# Minibinder replacements against a bacterial KaiB domain-containing protein

The binder covered a surface of a bacterial KaiB domain-containing protein where a largely nonpolar loop and a strand lay among helices bearing charged side chains.

Target sequence: MTGYSFRLFVAGESERSSAAEANLRALAGSRLSGGYELEVVDVVARPGLAEELRVLATPTVVRLLPLPQVRVIGDLSDPLRAAFALGLPDEPQEVREKKEEADGDRHHKEAHGD

Starting binder sequence: MKKKLLKKLFKKFKKLIKKQPKGLFDNIPEEIYEAWLELQKEVKKKTGKPFWFEFPEEGESIGEVIDKYKKIILK

This is the structural model for those sequences.
């Protein structure tokens, strides 16, 4: 377990469901450098899971971990609001420092590397 | 005949959910959830399967989405 686990509930294939998945992957990918788990669940195929997590609309993303569970409805098109609702961290500072180090290969006193 | 009950339940749910702020983003008041559960139960009786609303696209109202599902189910 890397600490974050999500379940995305969709109803068949739709543009909005594809958008929600893409938005969630982009959001989690940029903010969760340690990785995350994501399962996409079709409510038509597995209605019991949707009922268990009190899903009434699609798309809905449920953060299963960390606890407590969080439920967010919509396609996650507003990244700052989605990140806040899902309790996601800011982008890691180490990623920015590593990017700066690689980009400025010559020399950086403050961004010494690592 | 079950159509009259379903029409009433769709109207109740629509009225309640339209009062919500745009975007049912993270919290659903229990009253709305209870209305949806009651509607879902009767839809399953008529159609044999549950349903879920698709979240409105930009420029689409939740009322329009509900009316669409109502038409399909009450056919």
């Amino acid at each position: 377990m890397t600490g974050y686990s999500f379940r995305l509930f969709v109803a068949g294939e739709s543009e909005r469901s594809s958008a929600a998945e893409a938005n969630l992957r982009a959001l989690a990918g940029s903010r969760l450098s340690g990785g995350y788990e994501l399962e996409v669940v079709d409510v038509v195929a597995r209605p019991g899971l949707a009922e268990e997590l009190r899903v009434l609309a699609t798309p809905t993303v449920v953060r299963l971990l960390p606890l407590p569970q969080v439920r967010v409805i919509g396609d996650l098109s507003d990244p700052l609001r989605a990140a806040f609702a899902l309790g996601l961290p800011d982008e890691p500072q180490e990623v920015r420092e590593k990017k700066e180090e690689a980009d400025g290969d010559r020399h950086h006193k403050e961004a010494h590397g690592d | 005949m079950k159509k009259k009950l379903l029409k009433k339940l769709f109207k109740k749910f629509k009225k309640l959910i339209k009062k919500q702020p745009k975007g049912l983003f993270d919290n659903i008041p229990e009253e709305i959830y209870e209305a949806w559960l009651e509607l879902q139960k009767e839809v399953k009786k008529k159609t044999g399967k549950p349903f879920w609303f698709e979240f409105p696209e930009e420029g689409e109202s939740i009322g329009e989405v509900i009316d669409k599902y109502k038409k399909i189910i009450l056919k």

All structures and outcomes here were inferred from modelling, not measured.

Initially, binder loop residues Trp52 to Glu57 lay along the target's Val55–Thr58 loop and reached its Arg16. Binder Phe25 met the target's strand at Ile73, and the binder's second helix touched target Glu51, Arg54 and Leu56. Each design was compared with the baseline, the best design up to that point.

## p.Gln40Ser

This design outperformed the starting binder in silico and became the baseline. Neither side chain at this second-helix position touched the target consistently, so the benefit was probably indirect. Binder Leu24 gained contact with target Ala82, and binder Phe53 with target Leu56.

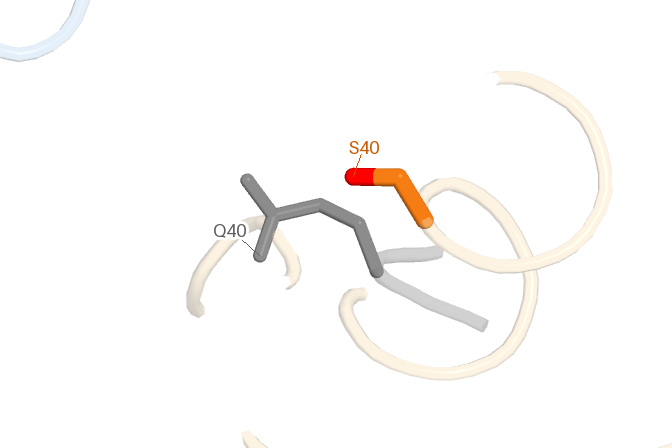
The p.Gln40Ser site has no target residue near enough to draw; close-ups show old side chains in gray, new ones in orange and target residues in blue. The close-ups each come from a single predicted structure, whose polar contacts are dashed; the text counts only contacts that most of the models share.

## p.Asp26Tyr

The replacement was predicted to weaken binding. In the binder's loop, aspartate had touched target Ala85, and the larger tyrosine also reached Val72. Binder Leu24 lost target Ala82, but other contacts formed, leaving no clear cause.

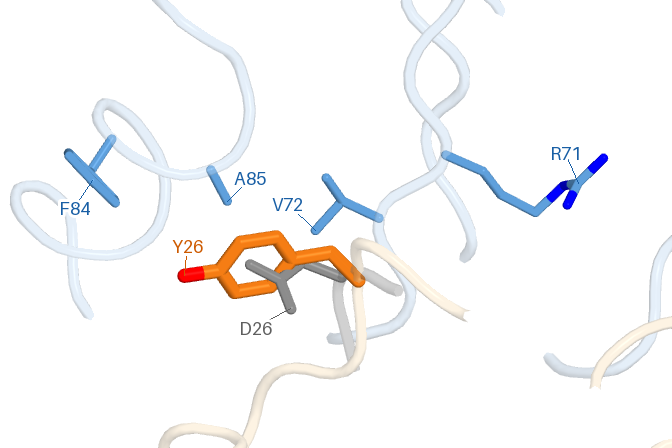
The p.Asp26Tyr site is shown with target Arg71, Val72, Phe84 and Ala85.

## p.Tyr33Phe

Phenylalanine scored below the baseline. In the second helix, tyrosine had rested against target Arg54 and Leu56, whereas phenylalanine kept only Arg54. Binder Phe25 also lost its backbone hydrogen bond to target Ile73. The hydroxyl may have helped position the ring.

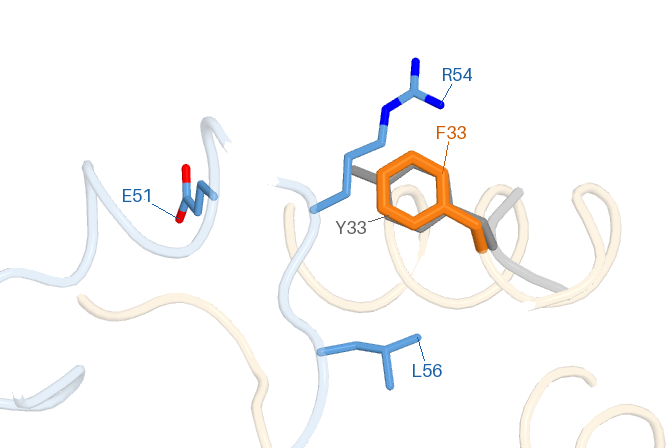
Target Glu51, Arg54 and Leu56 accompany p.Tyr33Phe.

## p.Phe53Leu

This design was predicted to bind far worse. Leucine preserved the loop's backbone hydrogen bonds to target Leu56 and Thr58 and its contact with Ala57, but no longer packed against Leu56. The salt bridge from binder Lys44 to target Glu51 also disappeared. A broad ring probably filled this space better.

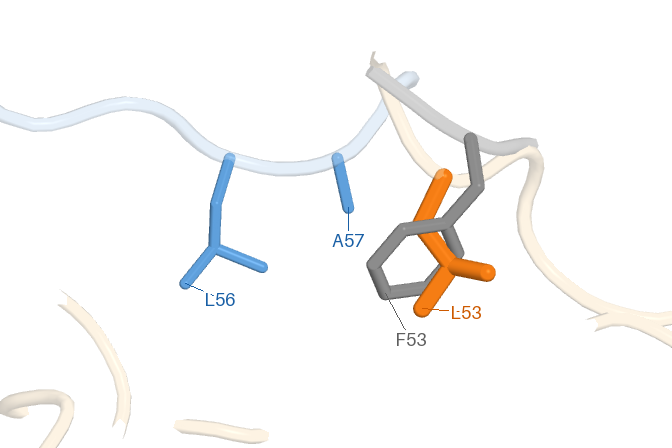
The p.Phe53Leu site appears beside target Leu56 and Ala57.

## p.Phe25Met + p.Trp36Val + p.Pro50Arg

Together, these underperformed in silico. Binder Met25 still held target Ile73, and binder Val36 still touched target Leu56. Arg50 traded proline's contact with target Glu51 for a hydrogen bond to the target's Val55 backbone. Losing proline may have loosened the loop, but no single replacement could be blamed.

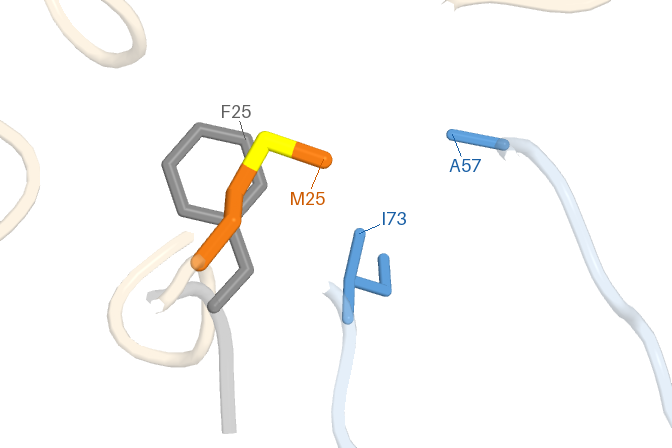
The p.Phe25Met site is shown with target Ala57 and Ile73.

## p.Phe55Asn

Asparagine was predicted to be damaging. It kept this loop position's backbone hydrogen bonds to target Arg16 and Thr58, still touched Ile73 and added a hydrogen bond to the Pro59 backbone. Contact with target Gly74 vanished, as did binder Leu24's contacts with target Val72, Arg81 and Ala82. A polar amide apparently could not substitute for the ring's nonpolar surface.

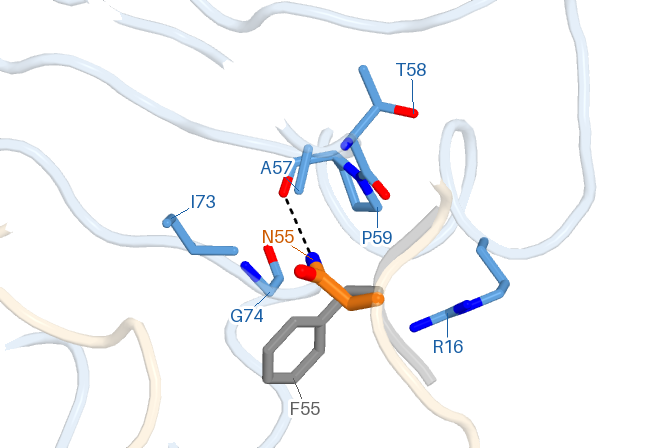
Target Arg16, Thr58, Pro59, Ile73 and Gly74 surround p.Phe55Asn.

## p.Phe55Gly

Glycine scored below the baseline. The backbone hydrogen bonds survived, but without a side chain the position lost target Ile73 and Gly74. Binder Leu24 shifted from the same partners as before to target Ile73, suggesting that the ring supported neighbouring packing.

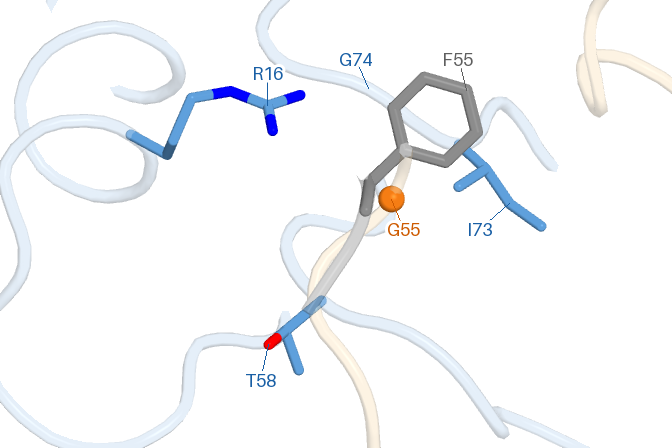
The p.Phe55Gly site appears with target Arg16, Thr58, Ile73 and Gly74.

## p.Phe51Met

The replacement was predicted to weaken binding greatly. Neither residue made lasting contact with the target, so the interface offered no explanation. This side chain may instead have supported the binder's own loop.

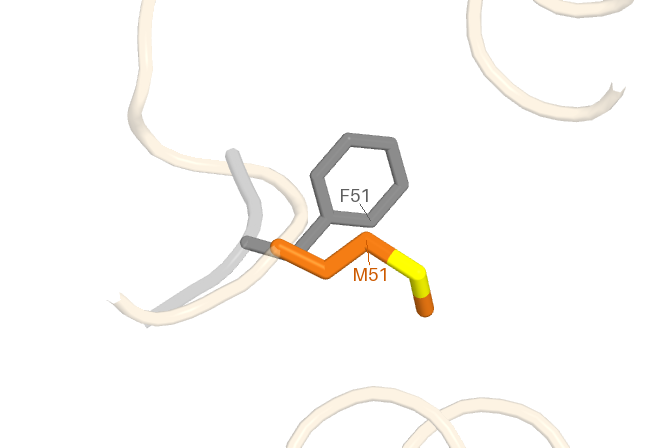
The p.Phe51Met site has no target residue close enough to draw.

## p.Trp52Leu

This design scored far below the baseline. Tryptophan had reached from the binder's loop to target Val43; with leucine, the binder could not be placed reliably at all. An aromatic side chain may have been needed to seat the loop.

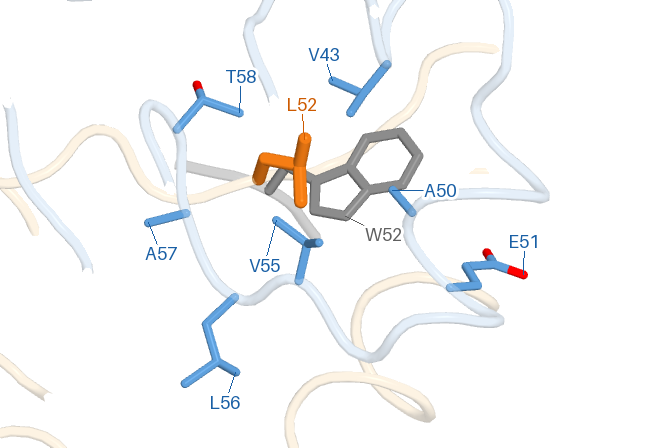
Target Val43, Ala50, Glu51 and Val55 to Thr58 are drawn around p.Trp52Leu.

## p.Phe55Tyr

Tyrosine was predicted to be tolerated, scoring about level with the baseline, which stayed unchanged. It kept the backbone hydrogen bonds and packing against target Ile73, though not Gly74. Alongside asparagine and glycine, this suggested that the ring mattered more than the Gly74 contact.

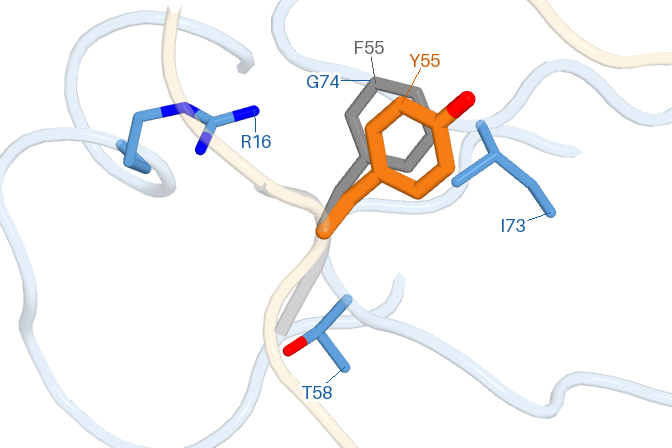
The p.Phe55Tyr site is shown with target Arg16, Thr58, Ile73 and Gly74.

## p.Phe25Leu

This design performed much like the baseline in silico and was not adopted. Leucine reproduced phenylalanine's backbone hydrogen bond and packing with target Ile73, so an aliphatic side chain seemed sufficient at this strand.

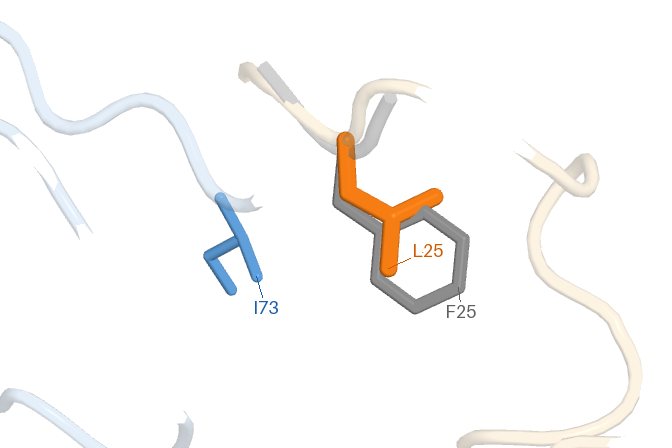
Target Ile73 is drawn beside p.Phe25Leu.

## p.Asp26Tyr + p.Trp36His + p.Trp52Phe

The combination was predicted to bind better and became the baseline. Binder Tyr26 added target Val72 to its Ala85 contact, and binder His36 kept target Leu56. Where the baseline's Trp52 had touched only target Val43, Phe52 also met Pro47, Ala50, Val55 and Leu56. The smaller ring may have fitted this nonpolar patch more closely, but the credit could not be divided. Notably, p.Asp26Tyr alone had underperformed.

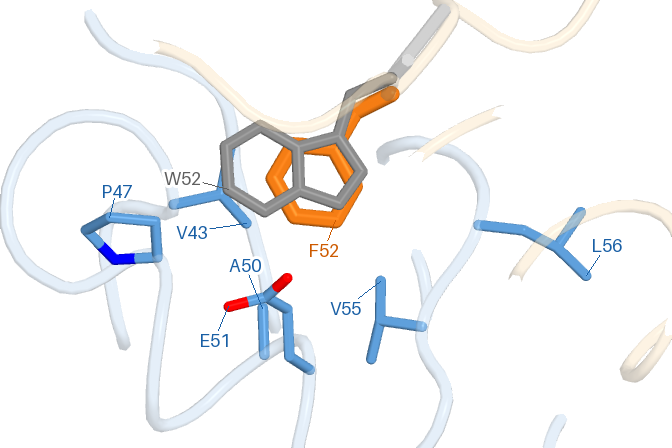
Target Val43, Pro47, Ala50, Glu51, Val55 and Leu56 surround p.Trp52Phe.

## p.Ile17Tyr + p.Tyr26Glu + p.His36Ile

These were predicted to be severely damaging, and no reliable binding arrangement emerged. Previously, Ile17 in the binder's first helix had grazed target Leu56, His36 had packed against that leucine, and Tyr26 had covered target Val72 and Ala85. Glutamate's charge may have suited that nonpolar pair poorly, although any of the replacements could have been responsible.

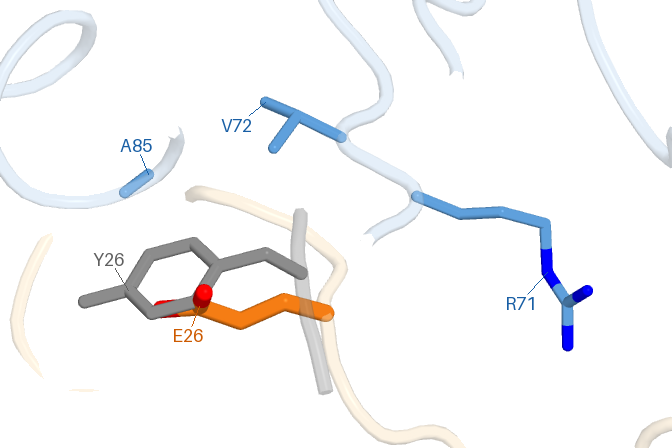
The p.Tyr26Glu site appears with target Arg71, Val72 and Ala85.

## p.Phe25Leu on the baseline carrying Tyr26, His36 and Phe52

Here leucine outperformed phenylalanine in silico and was carried forward. Both held target Ile73 by packing and a backbone hydrogen bond, and binder Ile28 lost its contact with that residue, so contacts did not explain the gain. A previously neutral replacement had apparently become useful in new surroundings.

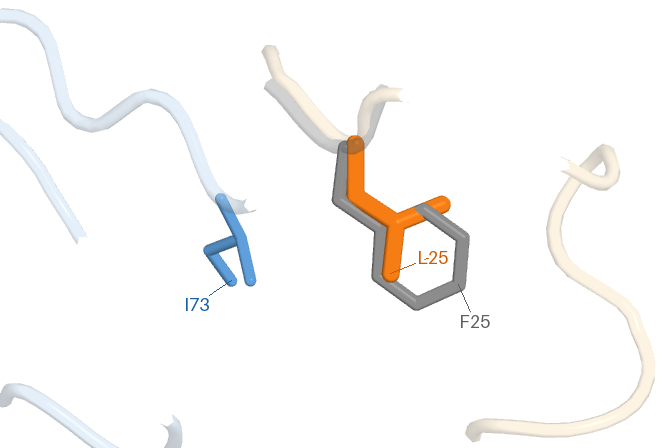
The p.Phe25Leu site is drawn on this baseline with target Ile73.

## p.Phe51Leu

The replacement was predicted to be neutral and was not kept. Both side chains only brushed target Leu56. Binder Leu24 gained target Leu76, while binder Phe52 and Phe53 lost target Leu56. Branched leucine may have supported the loop better than flexible methionine, although they were tested on different baselines.

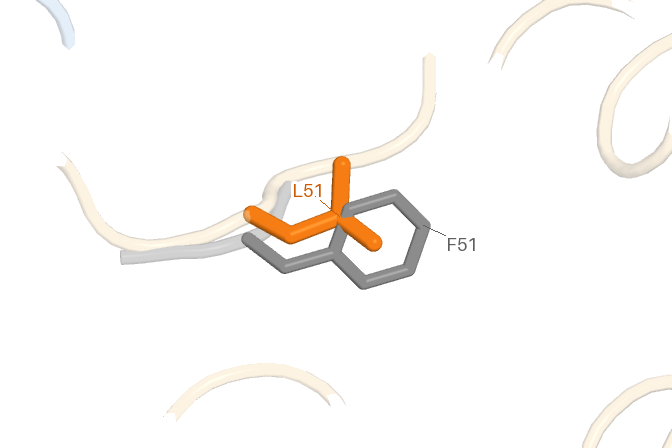
No target residue is near enough to draw beside p.Phe51Leu.

## p.His36Phe

Phenylalanine was predicted to weaken binding sharply. Like histidine, it touched target Leu56, but binder Leu24, Tyr26 and Pro50 lost target Gly74, Phe84 and Glu51, respectively, even as other contacts formed. Simply touching Leu56 was evidently not enough, and a ring without histidine's polar nitrogens may have shifted the surrounding packing.

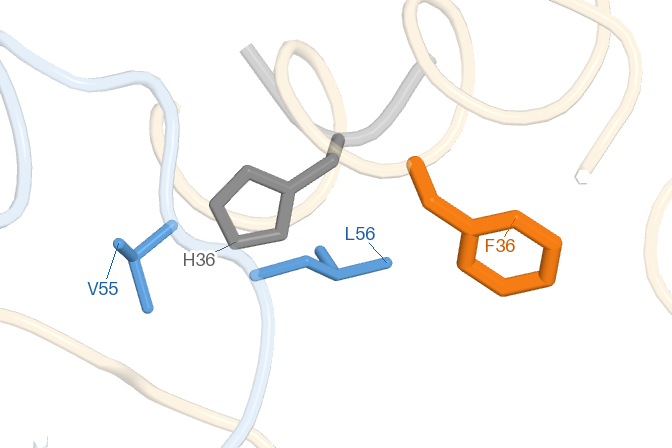
Target Val55 and Leu56 accompany p.His36Phe.

## p.Ile66Leu

This design underperformed heavily in silico. Neither isomer, in the binder's third helix, had a persistent target contact. Binder Tyr26 lost target Phe84 and binder Ile28 regained target Ile73, which hardly explained so large an effect; altered packing within the binder was one possibility.

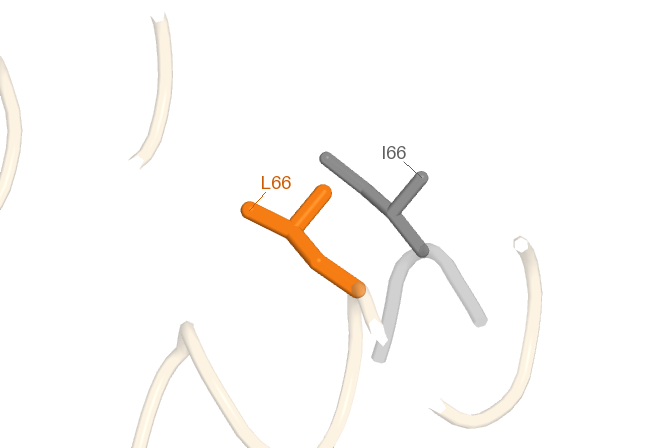
The p.Ile66Leu site lies too far from the target for any of its residues to be drawn.

## p.Phe53Met + p.Glu54Asp + p.Pro56Ala

This set of loop replacements scored far below the baseline. Binder Met53 kept the backbone hydrogen bonds but lost packing against target Leu56. The shorter Asp54 lacked glutamate's salt bridge to target Arg16, while binder Ala56 touched that arginine more than proline had. The lost ring and charge pair were plausible causes, but their effects were not separated.

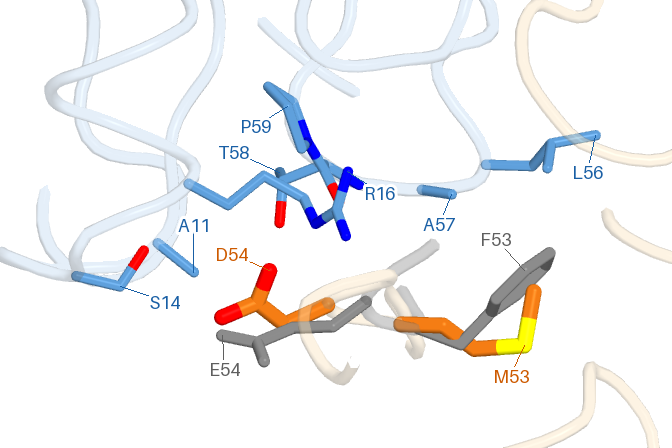
The p.Phe53Met + p.Glu54Asp sites are shown with target Ala11, Ser14, Arg16 and Leu56 to Pro59.

## The resulting binder

The best design carried p.Phe25Leu + p.Asp26Tyr + p.Trp36His + p.Gln40Ser + p.Trp52Phe. It was predicted to bind far better than the starting binder, with a confidently modelled interface.

Final binder sequence: MKKKLLKKLFKKFKKLIKKQPKGLLYNIPEEIYEAHLELSKEVKKKTGKPFFFEFPEEGESIGEVIDKYKKIILK

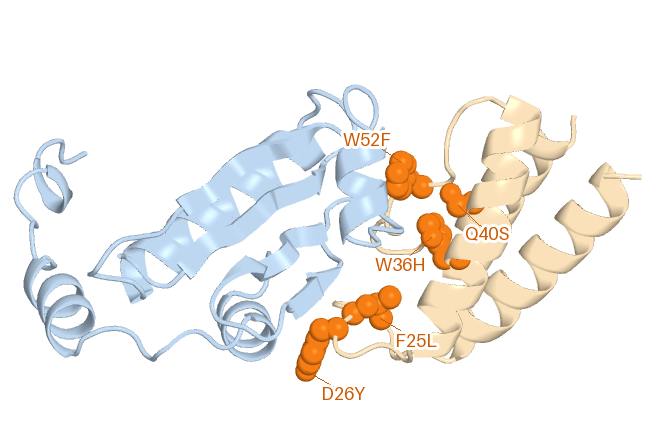
The final complex shows the target in pale blue, the binder in pale orange and side chains differing from the start as orange spheres.

## What the predictions favored on this surface

The predictions favored an aromatic binder loop hydrogen-bonded to the target's backbone at Leu56 and Thr58. Binder Phe52 covered the target's Val43 patch, Phe53 lay against target Leu56 and Ala57, and phenylalanine or tyrosine at 55 met target Ile73. Every non-aromatic substitute tried at these positions was part of a lower-scoring design.

Along the target's strand and adjacent helix, the preferred binder offered Leu24, Leu25 and, depending on context, Tyr26. Around target Leu56, it did better with tyrosine than phenylalanine at 33, and with histidine than phenylalanine at 36. It also retained salt bridges from binder Glu30 to target Arg54, Lys44 to target Glu51, and Glu54 and Glu57 to target Arg16, though none of these binder residues was replaced alone.

Away from direct contact, the predictions favored serine at binder position 40 and argued against methionine at 51 and leucine at 66.